# Substitutions in an antibody Fv against a putative bacterial thioredoxin

The target, a putative bacterial thioredoxin: MRSGQGEGDHGGRLDAAELGARLGERATLVQFSSAFCQPCRATRRVLADVARMVDGVAHVEIDAEARLDLVRRLDVVRTPTVLVLDAAGRIVRRAAGQPRTADVIAALGAAV

The starting Fv: VH: QVQLVQSGAEVKKPGASVKVSCKASGYTFTSSRMHWVRQAPGQGLEWMGYIFPANGETKYNEKFKGKATMTSDTSASTAYMELSSLRSDDTAVYYCARPLKPSSGDFGYWGQGTTVTVSS VL: DIVMTQSPSTLSASVGDRVTITCKASQSGDLYVAWYQQKPGKAPKLLISDNTILQSGVPSRFSGSGSGTEFTLTISSLQPDDFATYFCQQNSDFPLTFGQGTKLEIK

Predicted structure:
């Protein structure tokens, strides 16, 4: 039933207004974080490095405690959680926990 | 676009209190913690604590517990810091600051500072 | 508390020089360090976040490096506009703490 009807933004898509930032030209790496979360800080470094290496990729960090609406809608169950969005803001990959750089680069292949 | 505008300079006598305001614009006020940083004349920067407008959570540097009280008014997009029982060594510039990224403590946005002078 | 100790306290250099400011943490760990520039009468300005990430609008002559207990800010070719006081800051553990500052004076 869900797959046959028009696509909404309920858990499958994010736009710039929801993110509070522009989408990347080719892809956007969205990170959900909490305060004093060492894996979140490590993830920030990984995603920032990837966004610097790959042209047209943005990195956006969201405080999970400030956006419980998104956390609930997207079923974010832990921090860090990383979403990979394509240029249109569609979620094409997600991972809970700290990713490795190689895994992020591979996931970008699904978006660009 | 993100702007933090603080209330004006204050001159107070020992024993008084002062409430400094920090009005935020250009972002969703509840999306980030608001921190307070102190700088005594000719000295370095000292983190005082934060308030999280989303839920009212505060965290204080132990040095300022009982001295500083941090509050916010989400309808006015304004954070406040009240200093009580002022002493001459409370003379400083007080900054509000917002992290560059949510959930971090590297301050990308600063108010212009509020000078509080405590003298007899 | 994690104490951040900067060196030198005052640095005199000429336009075109490469300068390095060092910040040493009192405790080891996976610290995340920011660097700020402050000119007299102004609020601090963030230059470097997360040890190495240059902020938008900051000239590329600024760079950050370091890990463990030792972190550095480098200006590769000093310009007249770089006269200021510089602070490091750790944001990995509460209370957040700043170095005592380095005053950079242009000869």
């Amino acid at each position: 039933m869900r797959s046959g009807q028009g696509e909404g933004d309920h858990g499958g898509r994010l736009d710039a207004a929801e993110l509070g930032a522009r989408l990347g030209e080719r892809a956007t790496l969205v990170q959900f974080s909490s305060a004093f979360c060492q894996p979140c800080r490590a993830t920030r470094r990984v995603l920032a490095d990837v966004a610097r290496m790959v042209d047209g990729v943005a990195h956006v960090e969201i405080d999970a405690e400030a956006r419980l609406d998104l956390v609930r809608r997207l079923d974010v169950v832990r921090t860090p959680t990383v979403l990979v969005l394509d240029a249109a803001g569609r979620i094409v990959r997600r991972a809970a926990g700290q990713p490795r750089t190689a895994d992020v680069i591979a996931a970008l292949g699904a978006a660009v | 676009q993100v702007q933090l505008v603080q209330s004006g300079a204050e001159v107070k006598k020992p024993g008084a209190s002062v409430k400094v305001s920090c009005k935020a614009s250009g972002y969703t006020f509840t999306s980030s913690r608001m921190h307070w940083v102190r700088q005594a004349p000719g000295q370095g920067l000292e983190w005082m604590g934060y308030i999280f407008p989303a839920n009212g959570e505060t965290k204080y540097n132990e040095k300022f517990k009982g001295k500083a009280t941090m509050t916010s008014d989400t309808s006015a997009s304004t954070a406040y810091m009240e200093l009580s029982s002022l002493r001459s060594d409370d003379t400083a510039v007080y900054y509000c600051a917002r992290p560059l990224k949510p959930s971090s403590g590297d301050f990308g946005y600063w108010g212009q500072g509020t000078t509080v002078t405590v003298s007899s | 508390d994690i104490v951040m100790t900067q060196s030198p306290s005052t640095l005199s250099a000429s336009v075109g020089d490469r300068v390095t400011i060092t910040c040493k943490a009192s405790q080891s760990g996976d610290l995340y360090v920011a660097w700020y520039q402050q000119k007299p009468g102004k609020a601090p300005k963030l230059l470097i976040s997360d040890n190495t990430i240059l902020q938008s609008g900051v000239p590329s002559r600024f760079s950050g490096s370091g890990s463990g207990t030792e972190f550095t800010l480098t200006i590769s070719s000093l310009q007249p506009d770089d006269f200021a006081t510089y602070f490091c800051q750790q944001n990995s553990d509460f209370p957040l703490t700043f170095g005592q500052g380095t005053k950079l004076e242009i000869k």

The site had an acidic side, with target Glu61, Asp63 and Glu65 near Ala66 and Arg67, and a basic, helical side bearing Gln38, Arg41, Arg44 and Arg45. A target loop presented Ser34, Ala35 and Phe36. The heavy chain faced the acidic side and the light chain the basic one.

All structures and binding changes here were computed by a model that predicted and judged each variant's interface; none was measured. Numbering runs sequentially along each chain and follows no antibody scheme.

## Round 1: heavy p.Arg33Tyr / light p.Tyr32Phe

Heavy p.Arg33Tyr / light p.Tyr32Phe was predicted to weaken binding, so the starting Fv remained the current lead. Heavy Arg33, in CDR-H1, had formed salt bridges with target Asp63 and Glu65, while light Tyr32, in CDR-L1, had rested against target Arg41 and Arg45. The variant could not be placed reliably on the target. Losing the salt bridges was a plausible cause, but this round did not separate the substitutions.

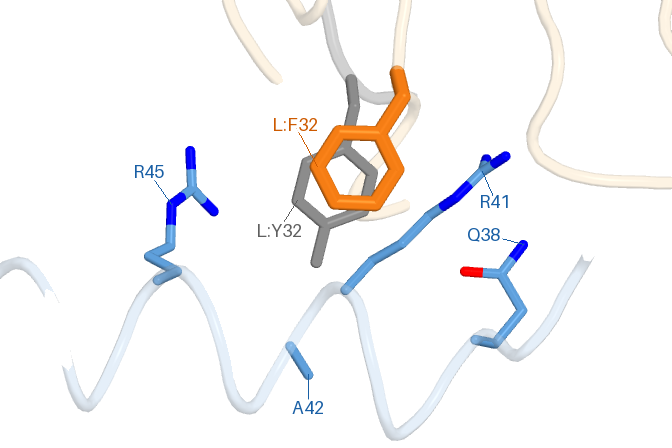
Light p.Tyr32Phe is shown with the old side chain in gray, the new one in orange, and target Gln38, Arg41, Ala42 and Arg45 in blue. Each close-up shows one of several predicted models, with close polar atoms joined by dashes; the text goes by what most predictions agree on, which may be fewer bonds.

## Round 2: light p.Tyr32Lys

With light p.Tyr32Lys, the modelled interface deteriorated, and the substitution was dropped. Tyrosine had lain against target Arg41 and Arg45, whereas lysine gave no dependable binding arrangement. Those arginines probably repelled the added positive charge.

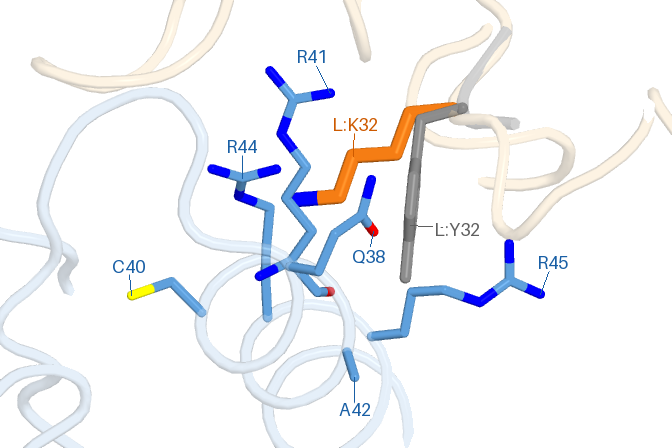
Light p.Tyr32Lys is overlaid on the earlier pose near target Arg41, Arg44 and Arg45.

## Round 3: heavy p.Ser31Tyr

Heavy p.Ser31Tyr was predicted to strengthen binding and entered the current lead. The small CDR-H1 serine had only grazed target Asp63 and Ala66. Tyrosine reached target Arg67, lying against it and forming a hydrogen bond, a combination that suits a flat ring tipped with a hydroxyl and probably explained the gain. Light Asp30 also acquired a backbone hydrogen bond with target Gln38.

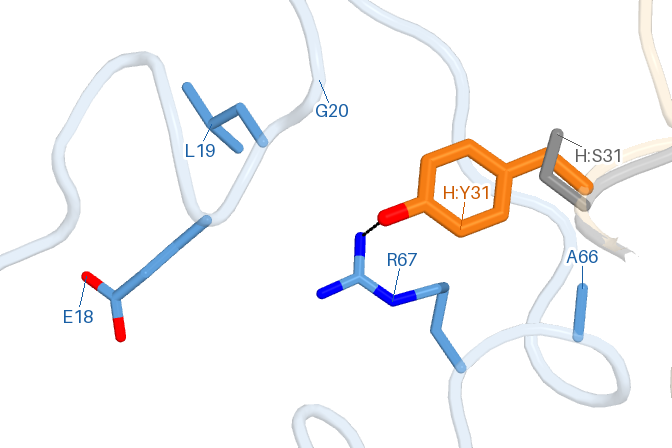
Heavy p.Ser31Tyr is shown with target Glu18, Gly20, Ala66 and Arg67.

## Round 4: heavy p.Phe52Arg

The modelled interface deteriorated with heavy p.Phe52Arg, which was not kept. In CDR-H2, phenylalanine had packed against target Glu65 and Ala66. Arginine formed salt bridges with target Asp63 and Glu65, but heavy Arg33 lost its own bridges to them. The newcomer apparently displaced an existing partner, and added packing between heavy Tyr31 and target Gly20 did not compensate.

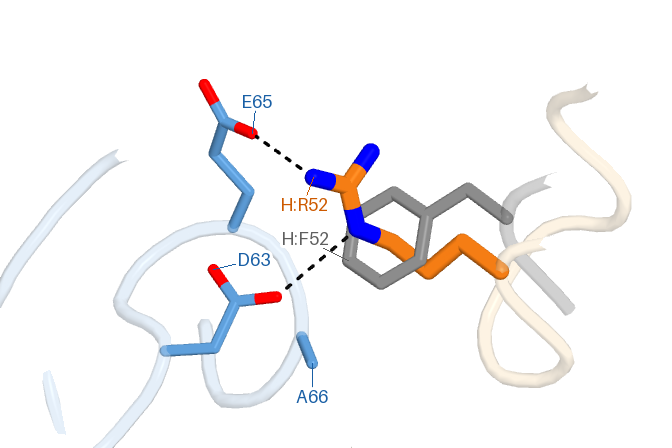
Heavy p.Phe52Arg appears beside target Asp63, Glu65 and Ala66.

## Round 5: light p.Asn91Trp

Light p.Asn91Trp left predicted binding about the same and was set aside. The CDR-L3 asparagine had hydrogen-bonded to target Arg41, while tryptophan merely brushed target Phe36 and Arg44. The backbone bond between light Asp30 and target Gln38 also disappeared, suggesting that these hydrogen bonds contributed little overall.

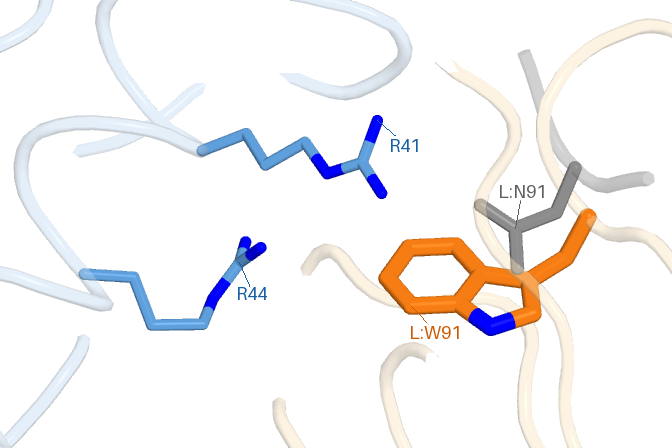
Light p.Asn91Trp is drawn with target Arg41 and Arg44.

## Round 6: heavy p.Arg33Tyr

On its own, heavy p.Arg33Tyr was predicted to weaken binding greatly and was rejected. The salt bridges to target Asp63 and Glu65 were gone, and no trustworthy pose emerged. Unlike round 1, this isolated the substitution, and it suggested that a neutral ring could not replace the charge.

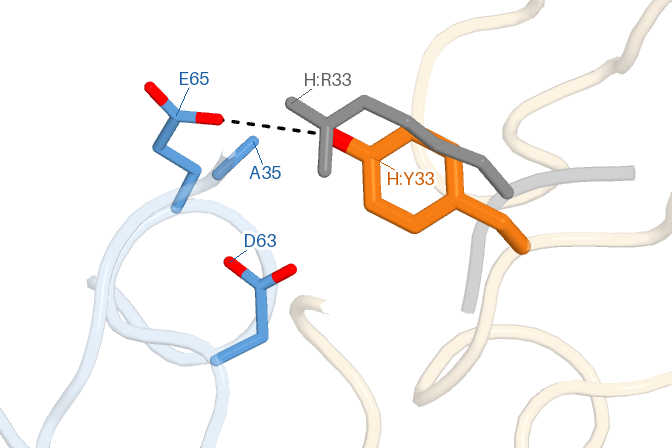
Heavy p.Arg33Tyr is shown near target Ala35, Asp63 and Glu65.

## Round 7: heavy p.Ala54Val

With heavy p.Ala54Val, the modelled interface improved, and valine joined heavy Tyr31 in the current lead. Both the old and new CDR-H2 residues touched target Ala66. The branched valine may have made that nonpolar contact snugger, although the unchanged partner left the reason uncertain.

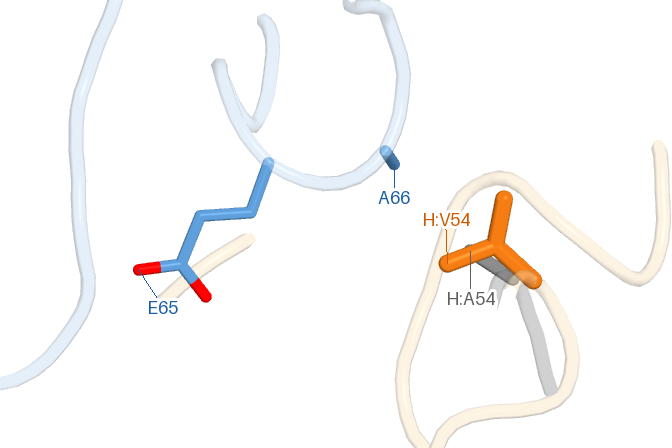
Heavy p.Ala54Val appears with target Glu65 and Ala66.

## Round 8: heavy p.Arg33Asn

Heavy p.Arg33Asn made the modelled interface deteriorate sharply and was discarded. Where arginine had bridged target Asp63 and Glu65, asparagine left the Fv's placement uncertain. Polarity alone seemed insufficient without arginine's reach and charge.

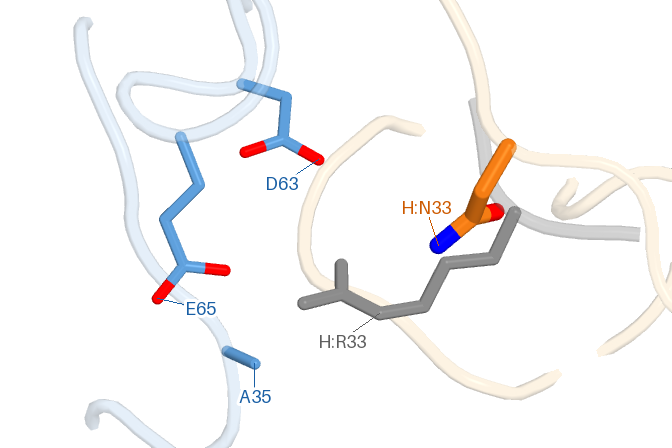
Heavy p.Arg33Asn is drawn beside target Ala35, Asp63 and Glu65.

## Round 9: light p.Ile53Leu

Predicted binding held steady with light p.Ile53Leu, and the current lead stood. The CDR-L2 isoleucine had made no consistent target contact, and leucine only skimmed target Arg45. Exchanging similar side chains at the rim probably altered too little to matter.

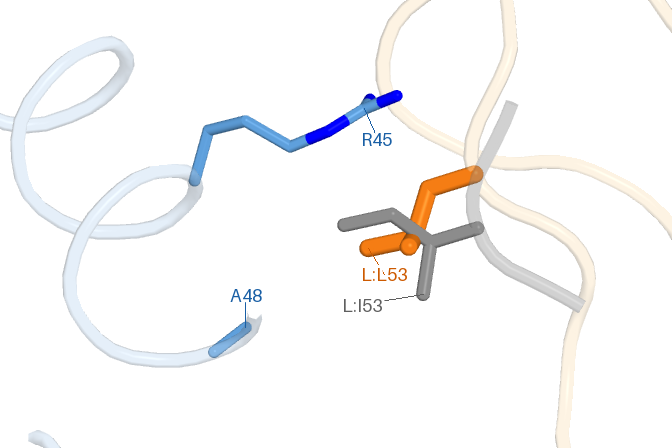
Light p.Ile53Leu is shown with target Arg45 and Ala48.

## Round 10: heavy p.Tyr31Glu

Heavy p.Tyr31Glu was predicted to weaken binding, so tyrosine stayed. Glutamate might in principle have paired with target Arg67, but like the original serine it made only glancing contact with target Asp63 and Ala66. The likely cost was tyrosine's packing and hydrogen bond with that arginine.

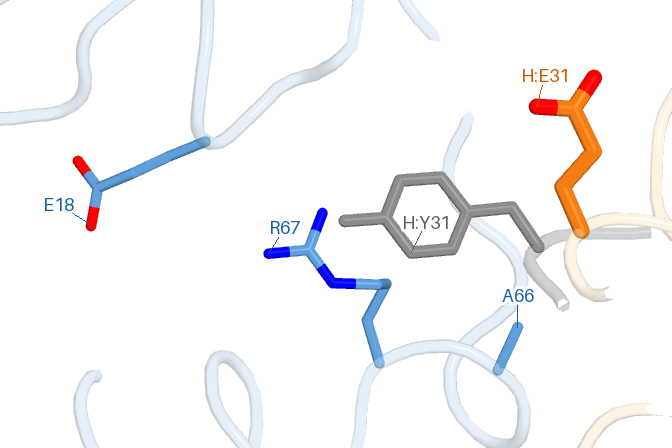
Heavy p.Tyr31Glu appears near target Glu18, Ala66 and Arg67.

## Round 11: light p.Asp50Gln

The modelled interface was about as good with light p.Asp50Gln, which was not adopted. The CDR-L2 aspartate had formed salt bridges with target Arg41 and Arg44 and a backbone hydrogen bond with Arg45. Glutamine instead leaned against target Arg44 and Arg45. Light Asp30 and Asn91 lost backbone hydrogen bonds, while heavy Lys101 gained packing against target Arg44 and a hydrogen bond to the backbone of target His59. Gains and losses may have cancelled.

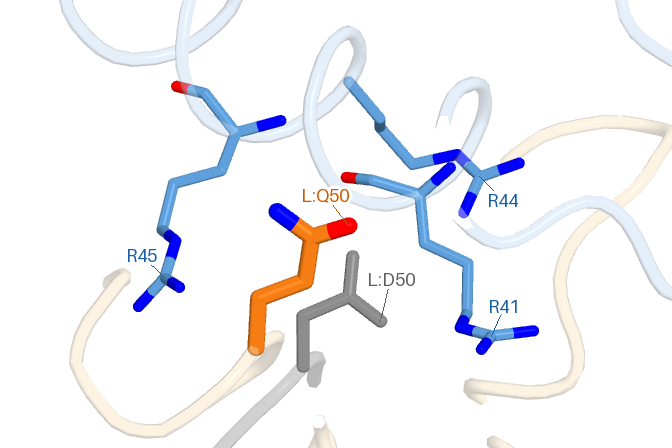
Light p.Asp50Gln is drawn with target Arg41, Arg44 and Arg45.

## Round 12: light p.Tyr32Gln / p.Asp50Tyr

Light p.Tyr32Gln / p.Asp50Tyr left predicted binding essentially unchanged, and the pair was not retained. Light Tyr32 had contacted target Gln38 and Arg41; glutamine stayed against Arg41 and hydrogen-bonded to its backbone. Light Tyr50 exchanged the aspartate's salt bridges for packing against target Arg44.

Hydrogen bonds elsewhere rearranged, and light Leu96 lost contact with target Phe36. As in round 11, the charge at light position 50 appeared dispensable.

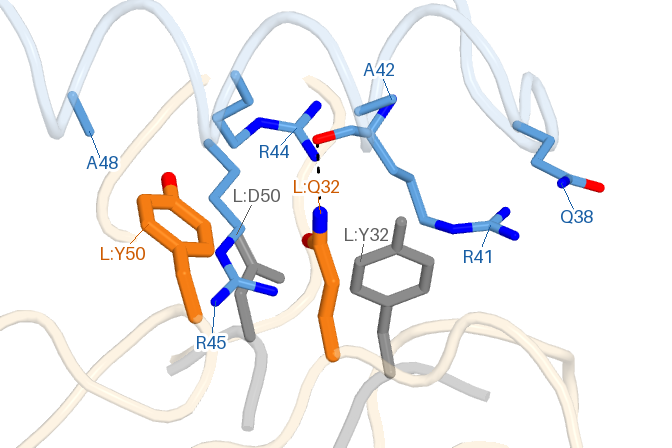
Light p.Tyr32Gln / p.Asp50Tyr is shown with target Gln38, Arg41, Arg44 and Arg45.

## Round 13: light p.Tyr32Gln / p.Phe94Leu

Light p.Tyr32Gln / p.Phe94Leu improved the modelled interface, and both substitutions entered the current lead. Glutamine kept the tyrosine's contact with target Arg41 and added a hydrogen bond to target Arg44. In CDR-L3, leucine sat against target Phe36, as phenylalanine had.

Nearby, light Asp30 packed against target Gln38 and moved its backbone hydrogen bond from there to Arg41. Light Asp50 traded a salt bridge with target Arg44 for one with Arg45, and heavy Ser103 lost contact with target Ser34. The light chain may have settled better against the helix, but neither substitution could be credited alone.

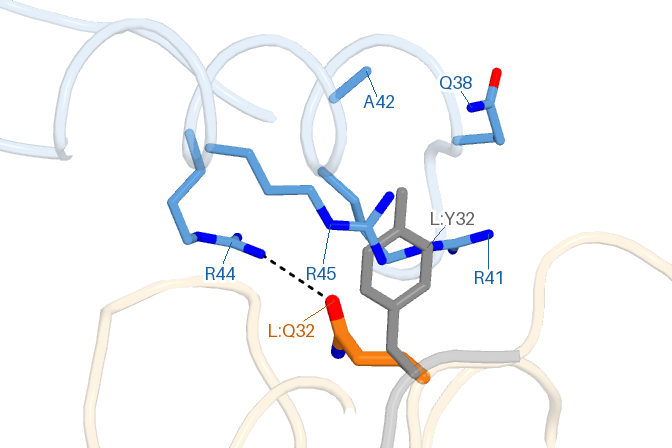
Light p.Tyr32Gln appears among target Gln38, Arg41, Arg44 and Arg45.

## Round 14: light p.Thr52Asp

Light p.Thr52Asp made no clear difference to predicted binding and was left out. The CDR-L2 threonine had lacked a stable target contact, whereas aspartate formed a salt bridge with target Arg45. That arginine already paired with light Asp50, so another acid perhaps had little to add.

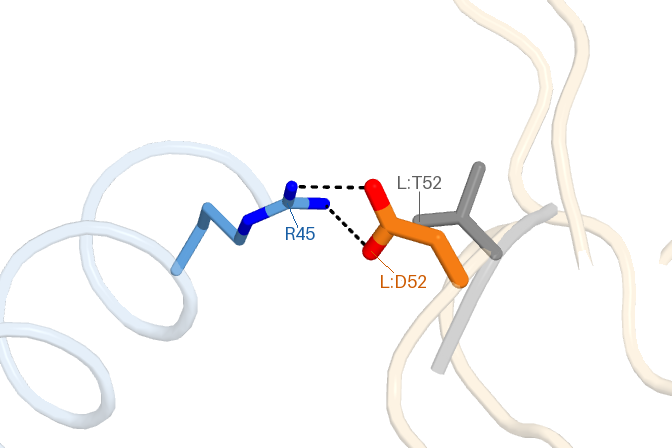
Light p.Thr52Asp is drawn beside target Arg45.

## Round 15: light p.Leu94Ile

With light p.Leu94Ile, the modelled interface stayed level, and leucine remained. Both isomers rested against target Phe36, suggesting that this hydrophobic contact tolerated either branching pattern.

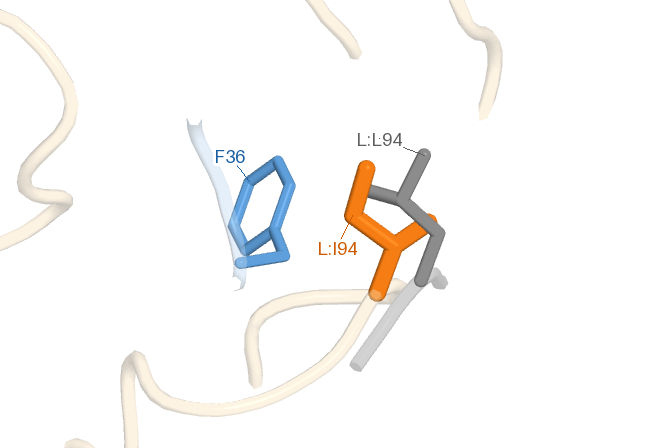
Light p.Leu94Ile is shown next to target Phe36.

## Round 16: heavy p.Arg33Leu

Heavy p.Arg33Leu was predicted to weaken binding severely, so arginine was retained. Leucine could not form the salt bridges to target Asp63 and Glu65, and the complex had no reliable arrangement. Aromatic, polar and aliphatic replacements had all fared badly, pointing to the missing charge as their shared problem.

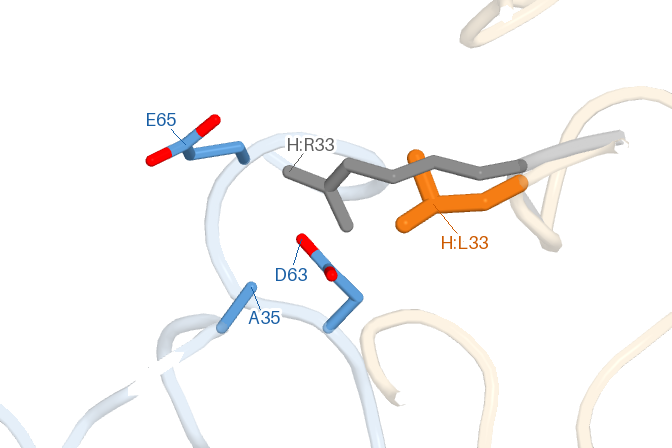
Heavy p.Arg33Leu is overlaid on the earlier pose near target Ala35, Asp63 and Glu65.

## Final design: heavy p.Ser31Tyr / p.Ala54Val and light p.Tyr32Gln / p.Phe94Leu

The best design overall was the lead from round 13: VH: QVQLVQSGAEVKKPGASVKVSCKASGYTFTYSRMHWVRQAPGQGLEWMGYIFPVNGETKYNEKFKGKATMTSDTSASTAYMELSSLRSDDTAVYYCARPLKPSSGDFGYWGQGTTVTVSS VL: DIVMTQSPSTLSASVGDRVTITCKASQSGDLQVAWYQQKPGKAPKLLISDNTILQSGVPSRFSGSGSGTEFTLTISSLQPDDFATYFCQQNSDLPLTFGQGTKLEIK

It was predicted to bind far more strongly than the starting Fv, and its interface was modelled with confidence.

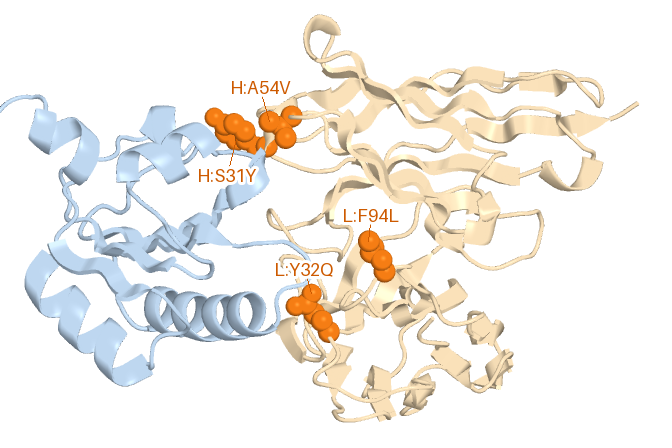
The final complex is shown with the target in pale blue, the Fv in pale orange, and side chains that differ from the start as orange spheres.

## What this target wants from a binder

On the acidic side, the predictions favored arginine at heavy position 33 above all, bridging target Asp63 and Glu65. Around it they preferred heavy Tyr31 for packing and hydrogen bonding with target Arg67, and nonpolar heavy Phe52 and Val54 against target Ala66.

In the light chain, they favored neutral, polar Gln32 against target Arg41 and Arg44, combined with leucine or isoleucine at position 94 against target Phe36. Light Asp30 and Asp50 paired with target Arg45 in the final model, although neutral replacements at position 50 had been tolerated earlier.

The predictions argued against removing the charge at heavy position 33, adding a competing arginine at heavy 52, or placing glutamate at heavy 31 or lysine at light 32. New salt bridges to target residues that already had partners did not by themselves bring a predicted gain.